Changing an antibody Fv against a Flavobacteriaceae thioredoxin reductase

The starting design is an antibody Fv set against a sequence from a Flavobacteriaceae thioredoxin reductase, possibly a single domain of the enzyme. All structures and effects on binding here are computed judgments of a modelled interface, not measurements. Residues are numbered sequentially along each chain, without an antibody numbering scheme.

Target: MNTIDLYGADWCPDCQRAKAYLKENNIDFNFVDVDLDKEATAKVEDINKGKRIIPTIIINEKPYTNPDNSVLASVLGINEQGRVILYGADWCPDCQRAKVFTR

Starting design: VH: QVQLVQSGAEVKKPGSSVKVSCKASGGSFSNYMISWVRQAPGQGLEWMGGIYFVTGYANYAQKFQGRVTITADESTSTAYMELSSLRSEDTAVYYCARLRKKIRALDFWGQGTLVTVSS VL: DIVMTQSPDSLAVSLGERATINCKSSQSLRDLFYEKDVLAWYQQKPGQPPKLLIYWASTRASGVPDRFSGSGSGTDFTLTISSLQAEDVAVYYCQQHLHEDGTFGQGTKVEIK

Here is the predicted structure of the unmutated complex.
Amino acid sequence: MNTIDLYGADWCPDCQRAKAYLKENNIDFNFVDVDLDKEATAKVEDINKGKRIIPTIIINEKPYTNPDNSVLASVLGINEQGRVILYGADWCPDCQRAKVFTR
Amino acid sequence: QVQLVQSGAEVKKPGSSVKVSCKASGGSFSNYMISWVRQAPGQGLEWMGGIYFVTGYANYAQKFQGRVTITADESTSTAYMELSSLRSEDTAVYYCARLRKKIRALDFWGQGTLVTVSS
Amino acid sequence: DIVMTQSPDSLAVSLGERATINCKSSQSLRDLFYEKDVLAWYQQKPGQPPKLLIYWASTRASGVPDRFSGSGSGTDFTLTISSLQAEDVAVYYCQQHLHEDGTFGQGTKVEIK
């Protein structure tokens, strides 16, 4: 089980992207609002050499500074190709095939 | 009962500065931003910026970058907005308003401070 | 920069009739995590500061009469006053706060016909 602390703010577009990605993949996390928490802000600045860079996401005690979704997928074991788009019965009326989307 | 009480009206000359205060009372403001919004005569509302009391973090609309400074004194629950290099176009009513972060809306407003810039 | 455009600029409505105000944003106001549109409506009566009416596009603020309702999503939003009262004469503003720099629409003046 992963321990995930997301240091960020609700108005930040990169925070919005990361939070939506985690939710989409059914990954729970603890949100820490850096606008309202001096200690959280200090921690983010310490991690980022004095800069308030958000989101800063701590996964199992390891910090990631503004990780994109591919980094999150790699670290959390999210297989984006595992979002298999299944072919319907359009080509086989008598079979119940799972739909598969390739891209 | 939550109140935001602003300083009184001011008359200023072009090129000078004005500092408007906004004192918060009647509740906790640790989880809120104080935003500043102005309204020129006969015009609409214009967001200028805001500050969080707890962290002192301030953000500004790009239009006012370099001319506005927003500060807060947590011990007195008072926020300040200072606008420099005043022009006649800065004549407006200046409001402070509390942003309730959970809903991202301005749920309580001060009475407004008229600033008149004239030669 | 999210631009908020209201229509009409003004309208006159008879007492007890419906008033409809539209607000359009230059980009979607949807917060994908909370699945909410971050759009607020304010009422400003003559000589008074603005007052919050609606947040999250459709949620009435505490103490706001049932005749005020908000609807819409994404980029197109509507404030409806189902039965206009005399005390509803005001200018109405929409505001986005999806981003920290909340921008307002230009306002819609509502008058009694």
């Amino acid at each position: 089980m992963n321990t995930i602390d997301l240091y960020g703010a609700d108005w930040c577009p990169d925070c919005q992207r990361a939070k939506a990605y985690l939710k989409e993949n059914n990954i729970d996390f603890n949100f820490v609002d850096v606008d309202l928490d001096k200690e959280a802000t200090a921690k983010v600045e310490d991690i980022n050499k004095g800069k308030r860079i958000i989101p800063t996401i701590i996964i199992n005690e390891k910090p990631y500074t503004n990780p994109d979704n591919s980094v999150l997928a790699s670290v959390l074991g999210i297989n984006e190709q595992g979002r298999v788009i299944l072919y319907g019965a359009d080509w086989c009326p008598d079979c119940q095939r799972a739909k598969v989307f390739t891209r | 009962q939550v109140q935001l009480v602003q300083s009184g009206a001011e008359v200023k000359k072009p090129g000078s500065s004005v500092k408007v205060s906004c004192k918060a009372s009647g509740g906790s403001f640790s989880n809120y931003m104080i935003s500043w919004v102005r309204q020129a005569p006969g015009q609409g509302l214009e967001w200028m910026g805001g500050i969080y009391f707890v962290t002192g973090y301030a953000n500004y609309a790009q239009k006012f970058q370099g001319r506005v400074t927003i500060t807060a004194d947590e011990s007195t629950s008072t926020a300040y907005m200072e606008l420099s290099s005043l022009r006649s176009e800065d004549t407006a009513v200046y409001y402070c308003a509390r942003l309730r972060k959970k809903i991202r809306a301005l749920d309580f407003w001060g009475q407004g401070t008229l600033v008149t810039v004239s030669s | 920069d999210i631009v908020m455009t209201q229509s009409p600029d003004s309208l006159a409505v008879s007492l007890g009739e419906r008033a409809t105000i539209n607000c359009k944003s230059s980009q979607s106001l949807r917060d994908l995590f909370y699945e909410k549109d971050v759009l607020a409506w304010y009422q400003q009566k003559p000589g008074q500061p603005p007052k919050l009416l609606i947040y999250w596009a459709s949620t009435r603020a505490s103490g706001v009469p049932d005749r005020f309702s908000g609807s819409g999503s994404g980029t197109d939003f509507t404030l409806t006053i189902s039965s206009l009262q005399a005390e509803d004469v005001a200018v109405y503003y929409c505001q986005q706060h999806l981003h920290e720099d909340g921008t307002f629409g230009q306002g819609t003046k509502v008058e009694i016909k």

VH sits on an acidic target loop. In CDR-H2, VH Tyr52, Val54 and Thr55 gather around target Asp35 to Lys38, while VH Tyr57 rests on target Arg52. In CDR-H3, VH Lys101 forms salt bridges with target Asp33 and Asp35, and VH Arg104 hydrogen bonds to the backbone of target Asp10. VL covers a neighbouring helix, with VL Phe33 lying against target Lys19, Lys23 and Phe29. Each mutant is built on and compared with the reference, meaning the best design so far.

The first mutant, carrying VL Leu32 to Trp and VL Glu35 to Tyr, roughly matches the reference in predicted binding. VL Leu32 only grazes target Ala20, whereas the larger Trp reaches target Trp91. VL Tyr35 lies against target Lys23 but gives up the salt bridge Glu made there. Gain and loss may cancel, and neither change is kept.

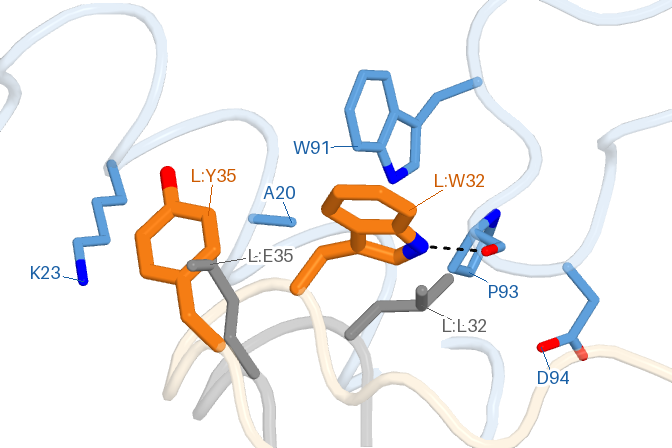
VL Leu32 to Trp and VL Glu35 to Tyr near target Ala20, Lys23 and Trp91, with old side chains gray, new ones orange and target residues blue. The close-ups each come from a single predicted structure, whose polar contacts are dashed; the description keeps to bonds found in a majority of the models.

For VH Arg100 to Asp with VL Phe33 to Tyr, the predicted outcome is a gain of affinity. Neither VH side chain holds a lasting target contact. VL Tyr33 repeats Phe's packing and its backbone hydrogen bond to target Lys23, while VL Tyr34 loses a hydrogen bond to target Lys19. These contacts do not explain the gain. The pair becomes the reference.

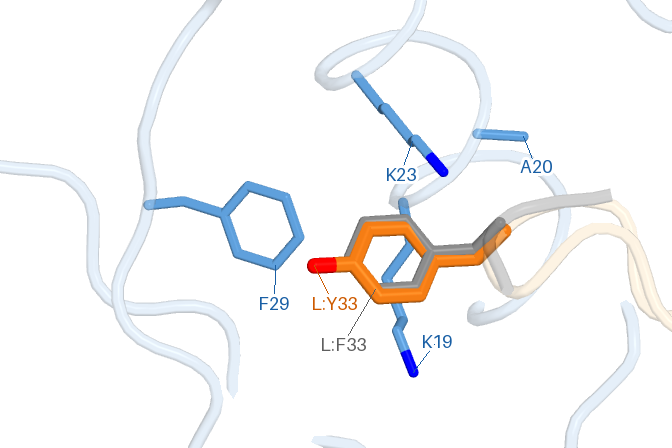
VL Phe33 to Tyr beside target Lys19, Ala20, Lys23 and Phe29.

Under VH Ser30 to Tyr and VH Lys101 to Met, predicted affinity moves downward. The Fv adopts a different pose, with VH Tyr30 on target Trp91 and VH Met101 on target Pro13. Uncharged Met cannot replace the lysine's salt bridges to target Asp33 and Asp35, which plausibly anchor the original pose.

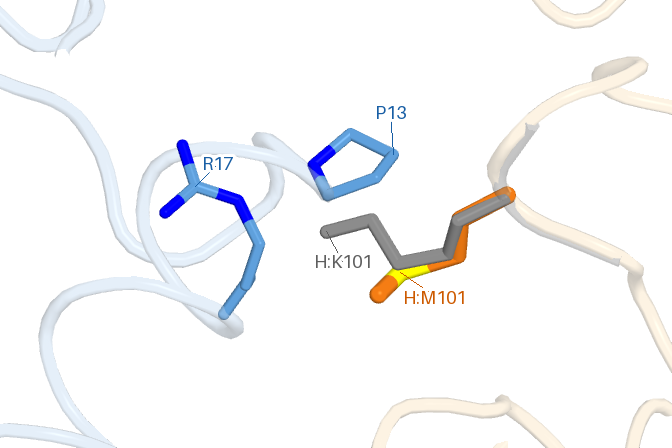
VH Lys101 to Met near target Pro13 and Arg17, with the old binder laid onto the new pose.

With VL Leu32 to Asp and VL Tyr34 to Met in place, the Fv is expected to bind more loosely. VL position 32 still just brushes target Ala20. VL Met34 loses Tyr's hydrogen bond and packing with target Asp10, which pairs with VH Lys101 instead. Either change could be responsible.

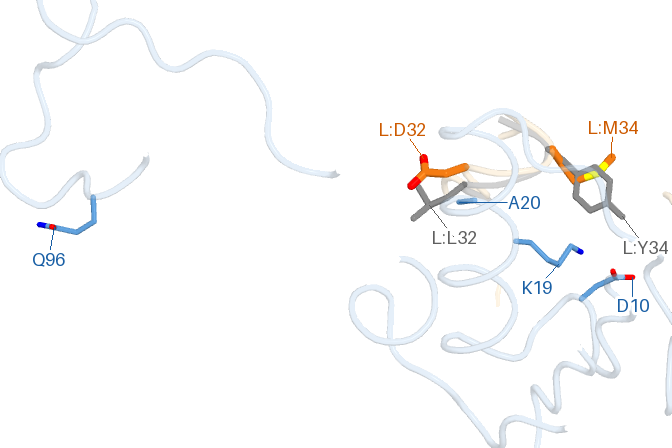
VL Leu32 to Asp and VL Tyr34 to Met near target Asp10, Lys19 and Ala20.

Modelled binding after VH Tyr52 to Phe and VH Ala58 to Thr moves neither up nor down appreciably. Phe lacks the hydroxyl that bonds to target Asp35, but its ring stays on Asp35 and Leu36 and also meets target Trp11. VH position 58 remains out of contact. The hydroxyl appears dispensable, though the reference stays as it is.

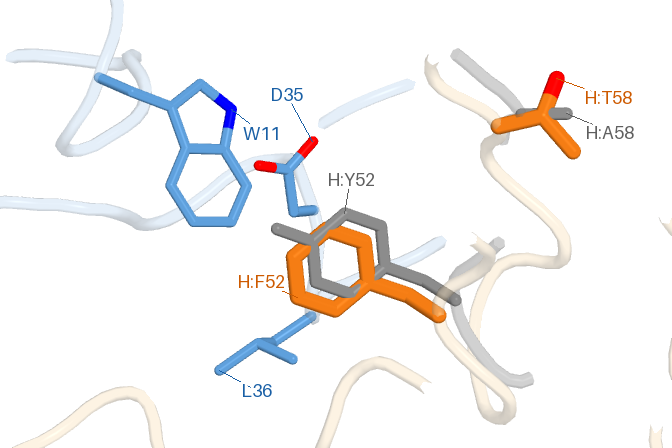
VH Tyr52 to Phe and VH Ala58 to Thr, shown with target Trp11, Asp35 and Leu36.

According to the model, VH Tyr52 to Phe combined with VH Thr55 to Ile decreases binding. VH Phe52 sits as in the previous mutant, which points toward Ile as the cause. VH Thr55 hydrogen bonds to the backbone of target Asp35 and fits along Asp35 to Lys38. Ile has no hydroxyl and touches only Asp35 and Lys38.

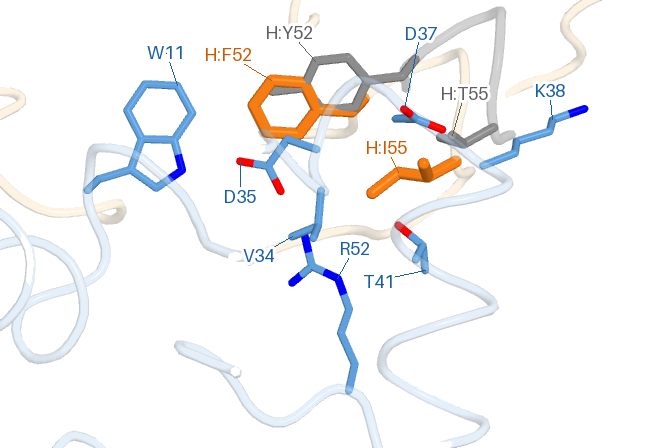
VH Thr55 to Ile and VH Tyr52 to Phe near target Trp11, Asp35, Asp37 and Lys38.

A mutant carrying VH Asn31 to Pro, Tyr52 to Trp, Thr55 to Ser and Tyr57 to Asp underperforms the reference in predicted binding. VH Pro31 stays peripheral, and VH Trp52 trades the hydrogen bond to target Asp35 for contact with target Trp11. VH Ser55 keeps the backbone bond but packs only against Asp35. VH Asp57 pairs with target Arg52, yet brings negative charge close to Asp35. Thinner packing and repulsion may both contribute.

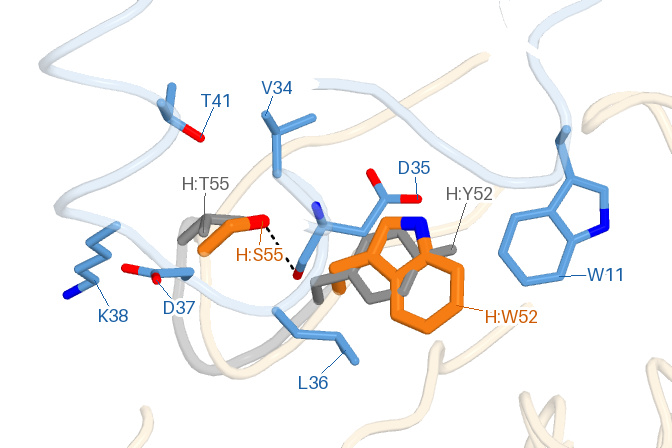
VH Thr55 to Ser and VH Tyr52 to Trp near target Trp11 and Asp35 to Lys38.

For VH Val54 to Leu with VL Asp31 to Ser, the prediction is a large loss of affinity. In the reference, VH Val54 rests on target Leu36, and VL Asp31 skims target Asp10 and Gln16. The mutant cannot be placed reliably, so crowding by the longer Leu is only a guess.

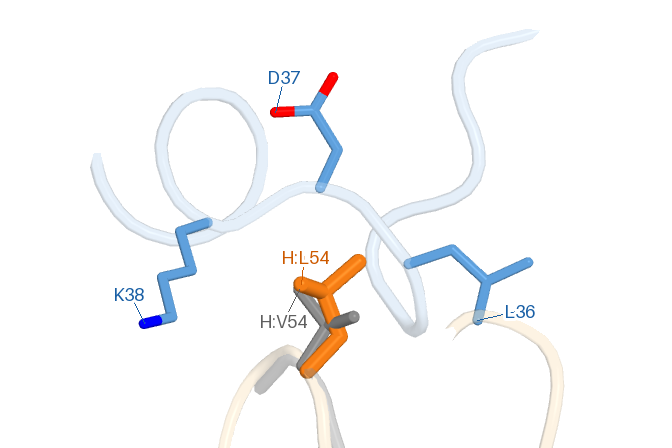
VH Val54 to Leu beside target Leu36, Asp37 and Lys38.

Under VH Tyr57 to His and VL His99 to Gly, computed affinity rises. VH Tyr57 simply leans on target Arg52. His, whose ring can both donate and accept hydrogen bonds, bonds to target Asp35 and Arg52 and also packs against Thr41. This may outweigh the loss of VL His99's contact with target Pro13 and of the bonds from VH Tyr52 and Lys101 to Asp35. Both changes enter the reference.

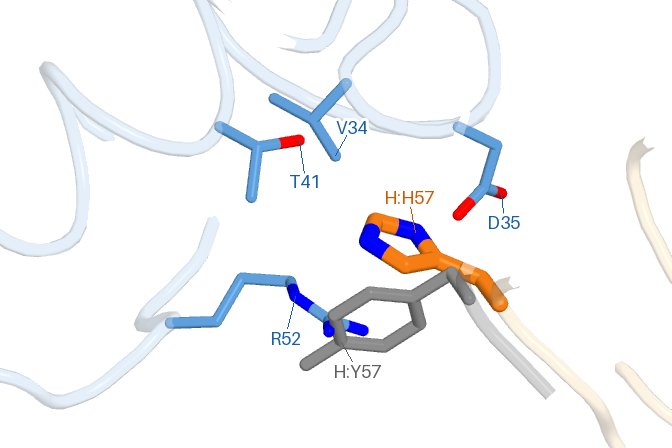
VH Tyr57 to His among target Val34, Asp35, Thr41 and Arg52.

Once VH Tyr52 to Thr and VL Leu32 to Ile are introduced, the Fv is predicted to hold the target less tightly. VH Thr52 bonds to the backbone of target Asp35 but no longer covers Leu36, and VH His57 loses its hydrogen bonds. VL Ile32 settles on target Ala20, and some contacts form elsewhere, apparently without compensating. The ring at VH position 52 may help support its neighbours.

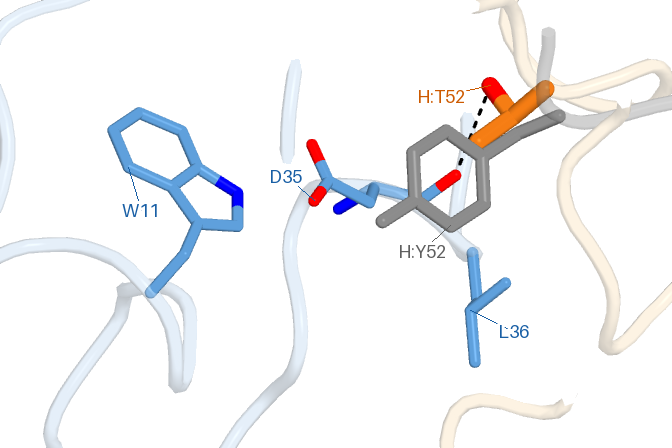
VH Tyr52 to Thr near target Trp11, Asp35 and Leu36.

Modelled binding after VH Tyr52 to Glu and VL Leu98 to Val falls steeply, and no dependable pose emerges. Glu would put a carboxylate where the ring lay on target Asp35 and Leu36, so repulsion is plausible. Val might also disturb the backbone hydrogen bond from VL position 98 to target Gln16.

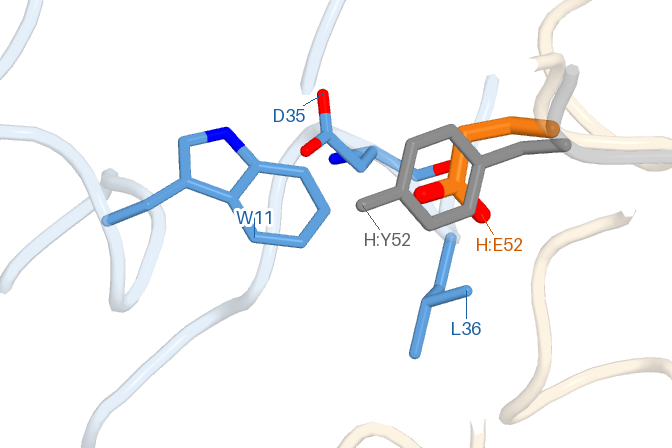
VH Tyr52 to Glu beside target Trp11, Asp35 and Leu36.

According to the model, VH His57 to Asn with VL Tyr33 to Leu greatly decreases binding. VH Asn57 still bonds to target Asp35 but lets go of Arg52 and Thr41. VL Leu33 keeps most of Tyr's contacts but misses target Ala20, which Tyr touches in this reference. The VL Leu98 bond to target Gln16 also disappears. Both sites may prefer the reach of a ring.

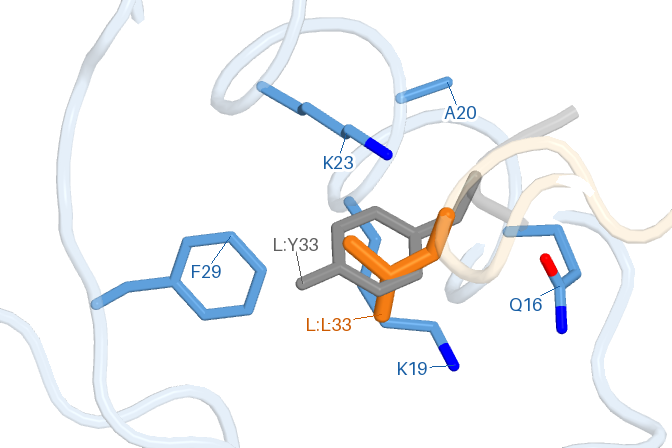
VL Tyr33 to Leu near target Lys19, Ala20, Lys23 and Phe29.

The mutant carrying VH Thr55 to Ala and VL Glu100 to Val trails the reference in predicted binding. VL Val100 meets target Trp11 as Glu did. VH Ala55, however, loses the backbone bond to target Asp35 and the packing along Leu36 to Lys38. Together with the Ile and Ser mutants, this suggests that Thr's hydroxyl and methyl both matter.

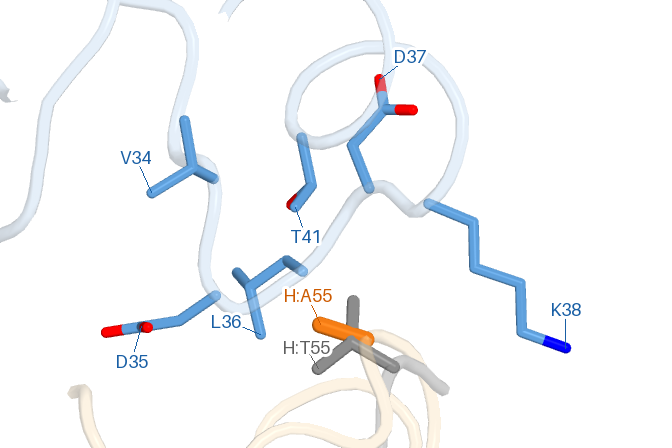
VH Thr55 to Ala beside target Asp35, Leu36, Asp37 and Lys38.

For VH Tyr52 to Pro with VL Leu32 to Gly, Tyr34 to Val and Glu35 to Asp, the predicted outcome is a severe loss of affinity. The pose shifts, and of the new residues only VL Val34 keeps steady contact, on target Trp11. VH Pro52 leaves target Asp35 and Leu36, and VH Thr55 and His57 lose contacts too. Pro and Gly may reshape their loops, but their effects cannot be separated.

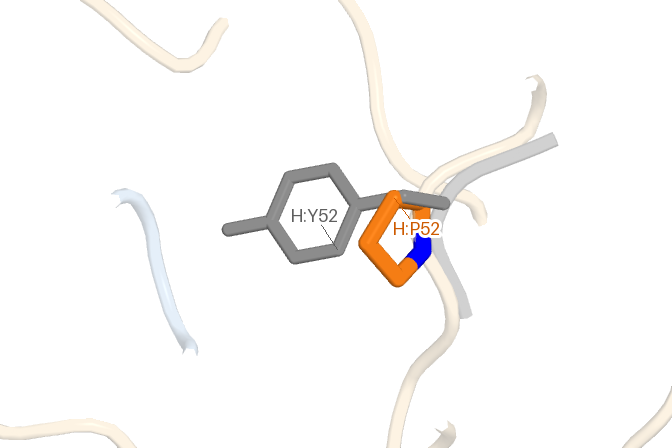
VH Tyr52 to Pro, with the old binder laid onto the new pose and no target residue close enough to draw.

Under VH Tyr32 to Phe and VH Arg104 to Ser, predicted affinity drops. Either ring at VH position 32 hardly reaches target Leu36. The likelier cause is VH Ser104, too short to make the arginine's hydrogen bond to the backbone of target Asp10.

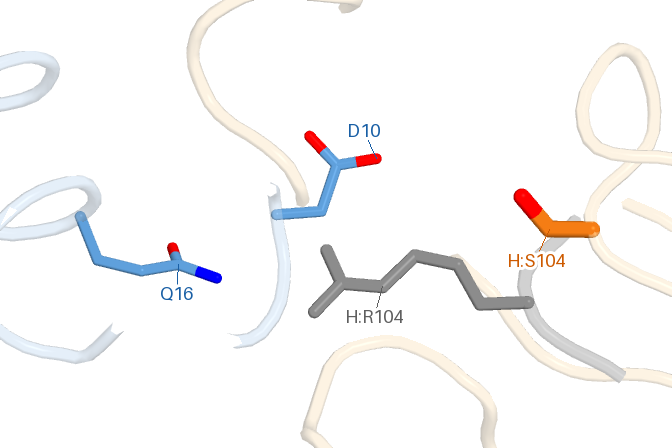
VH Arg104 to Ser near target Asp10 and Gln16.

With VL Tyr33 to Phe and VL Gly99 to Gln in place, the Fv is expected to bind more weakly. VL Phe33 loses only the contact with target Ala20, and VL Gln99 grazes target Trp11 as Gly did. The contacts explain little, and the mutant partly undoes each earlier gain.

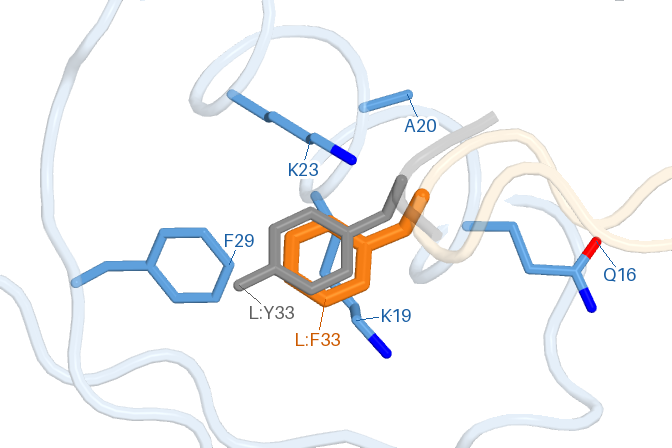
VL Tyr33 to Phe beside target Lys19, Ala20, Lys23 and Phe29.

Modelled binding after VH Ser30 to Asn, Met33 to Lys and Val54 to Ala, together with VL Tyr34 to Glu, moves upward. VH Ala54 still packs against target Leu36, which VH Asn30, like Ser, only skims. VH Lys33 and VL Glu34 have no steady partner, and the outgoing VL Tyr34 had only slight contact by this stage. Elsewhere, VH Arg104 now packs against target Asp10 and VL Asp31 against target Gln16, perhaps reflecting closer seating. No single change can be credited, and all four are carried forward.

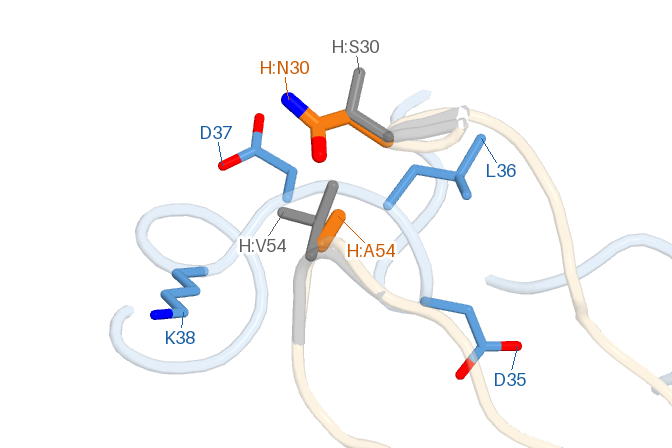
VH Val54 to Ala and VH Ser30 to Asn near target Asp35 to Lys38.

According to the model, VH Ser28 to Asn with VL Arg30 to Phe leaves binding essentially unaffected. Neither position engages the target before or after, so the reference stands.

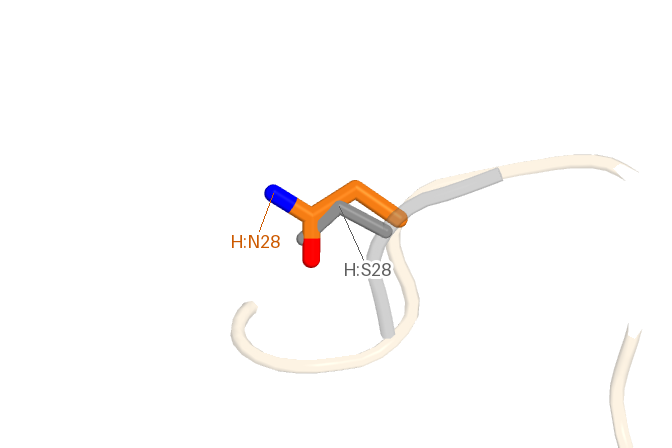
VH Ser28 to Asn, with no target residue close enough to draw.

The best design carries VH Asn30, Lys33, Ala54, His57 and Asp100 with VL Tyr33, Glu34 and Gly99. It is predicted to bind far better than the start, through a confidently modelled interface.

Final design: VH: QVQLVQSGAEVKKPGSSVKVSCKASGGSFNNYKISWVRQAPGQGLEWMGGIYFATGHANYAQKFQGRVTITADESTSTAYMELSSLRSEDTAVYYCARLDKKIRALDFWGQGTLVTVSS VL: DIVMTQSPDSLAVSLGERATINCKSSQSLRDLYEEKDVLAWYQQKPGQPPKLLIYWASTRASGVPDRFSGSGSGTDFTLTISSLQAEDVAVYYCQQHLGEDGTFGQGTKVEIK

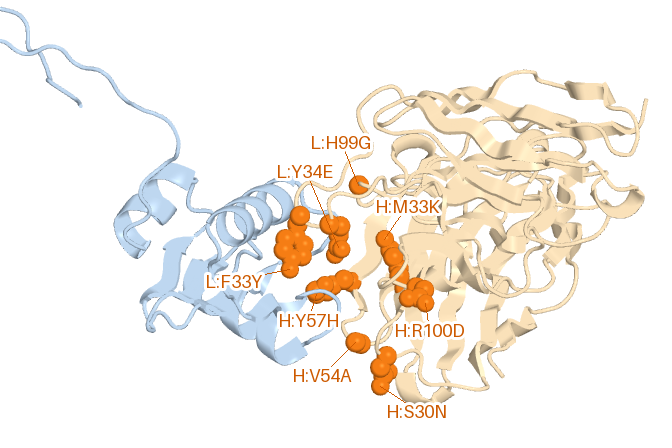
The final complex, with the target pale blue, the binder pale orange and side chains that differ from the start as orange spheres.

The predictions favor a close fit around target Asp35 and Leu36: Tyr or Phe at VH 52, a small side chain at VH 54, Thr at VH 55 to bond to the backbone, and His at VH 57 to bridge target Asp35 and Arg52. They favor long, positive side chains at VH 101 and 104, facing target Asp10 and Asp33, and an aromatic ring, preferably Tyr, at VL 33 against target Lys19 to Lys23 and Phe29. Salt bridges from VL Glu35 to target Lys23 and from framework VH Glu74 to target Lys38 complete the final interface. Since every mutant combines changes, these preferences remain inferences. The predictions argue against placing negative charge beside target Asp35, removing the rings at VH 52, VH 57 or VL 33, replacing VH Thr55, or neutralizing VH Lys101 or Arg104.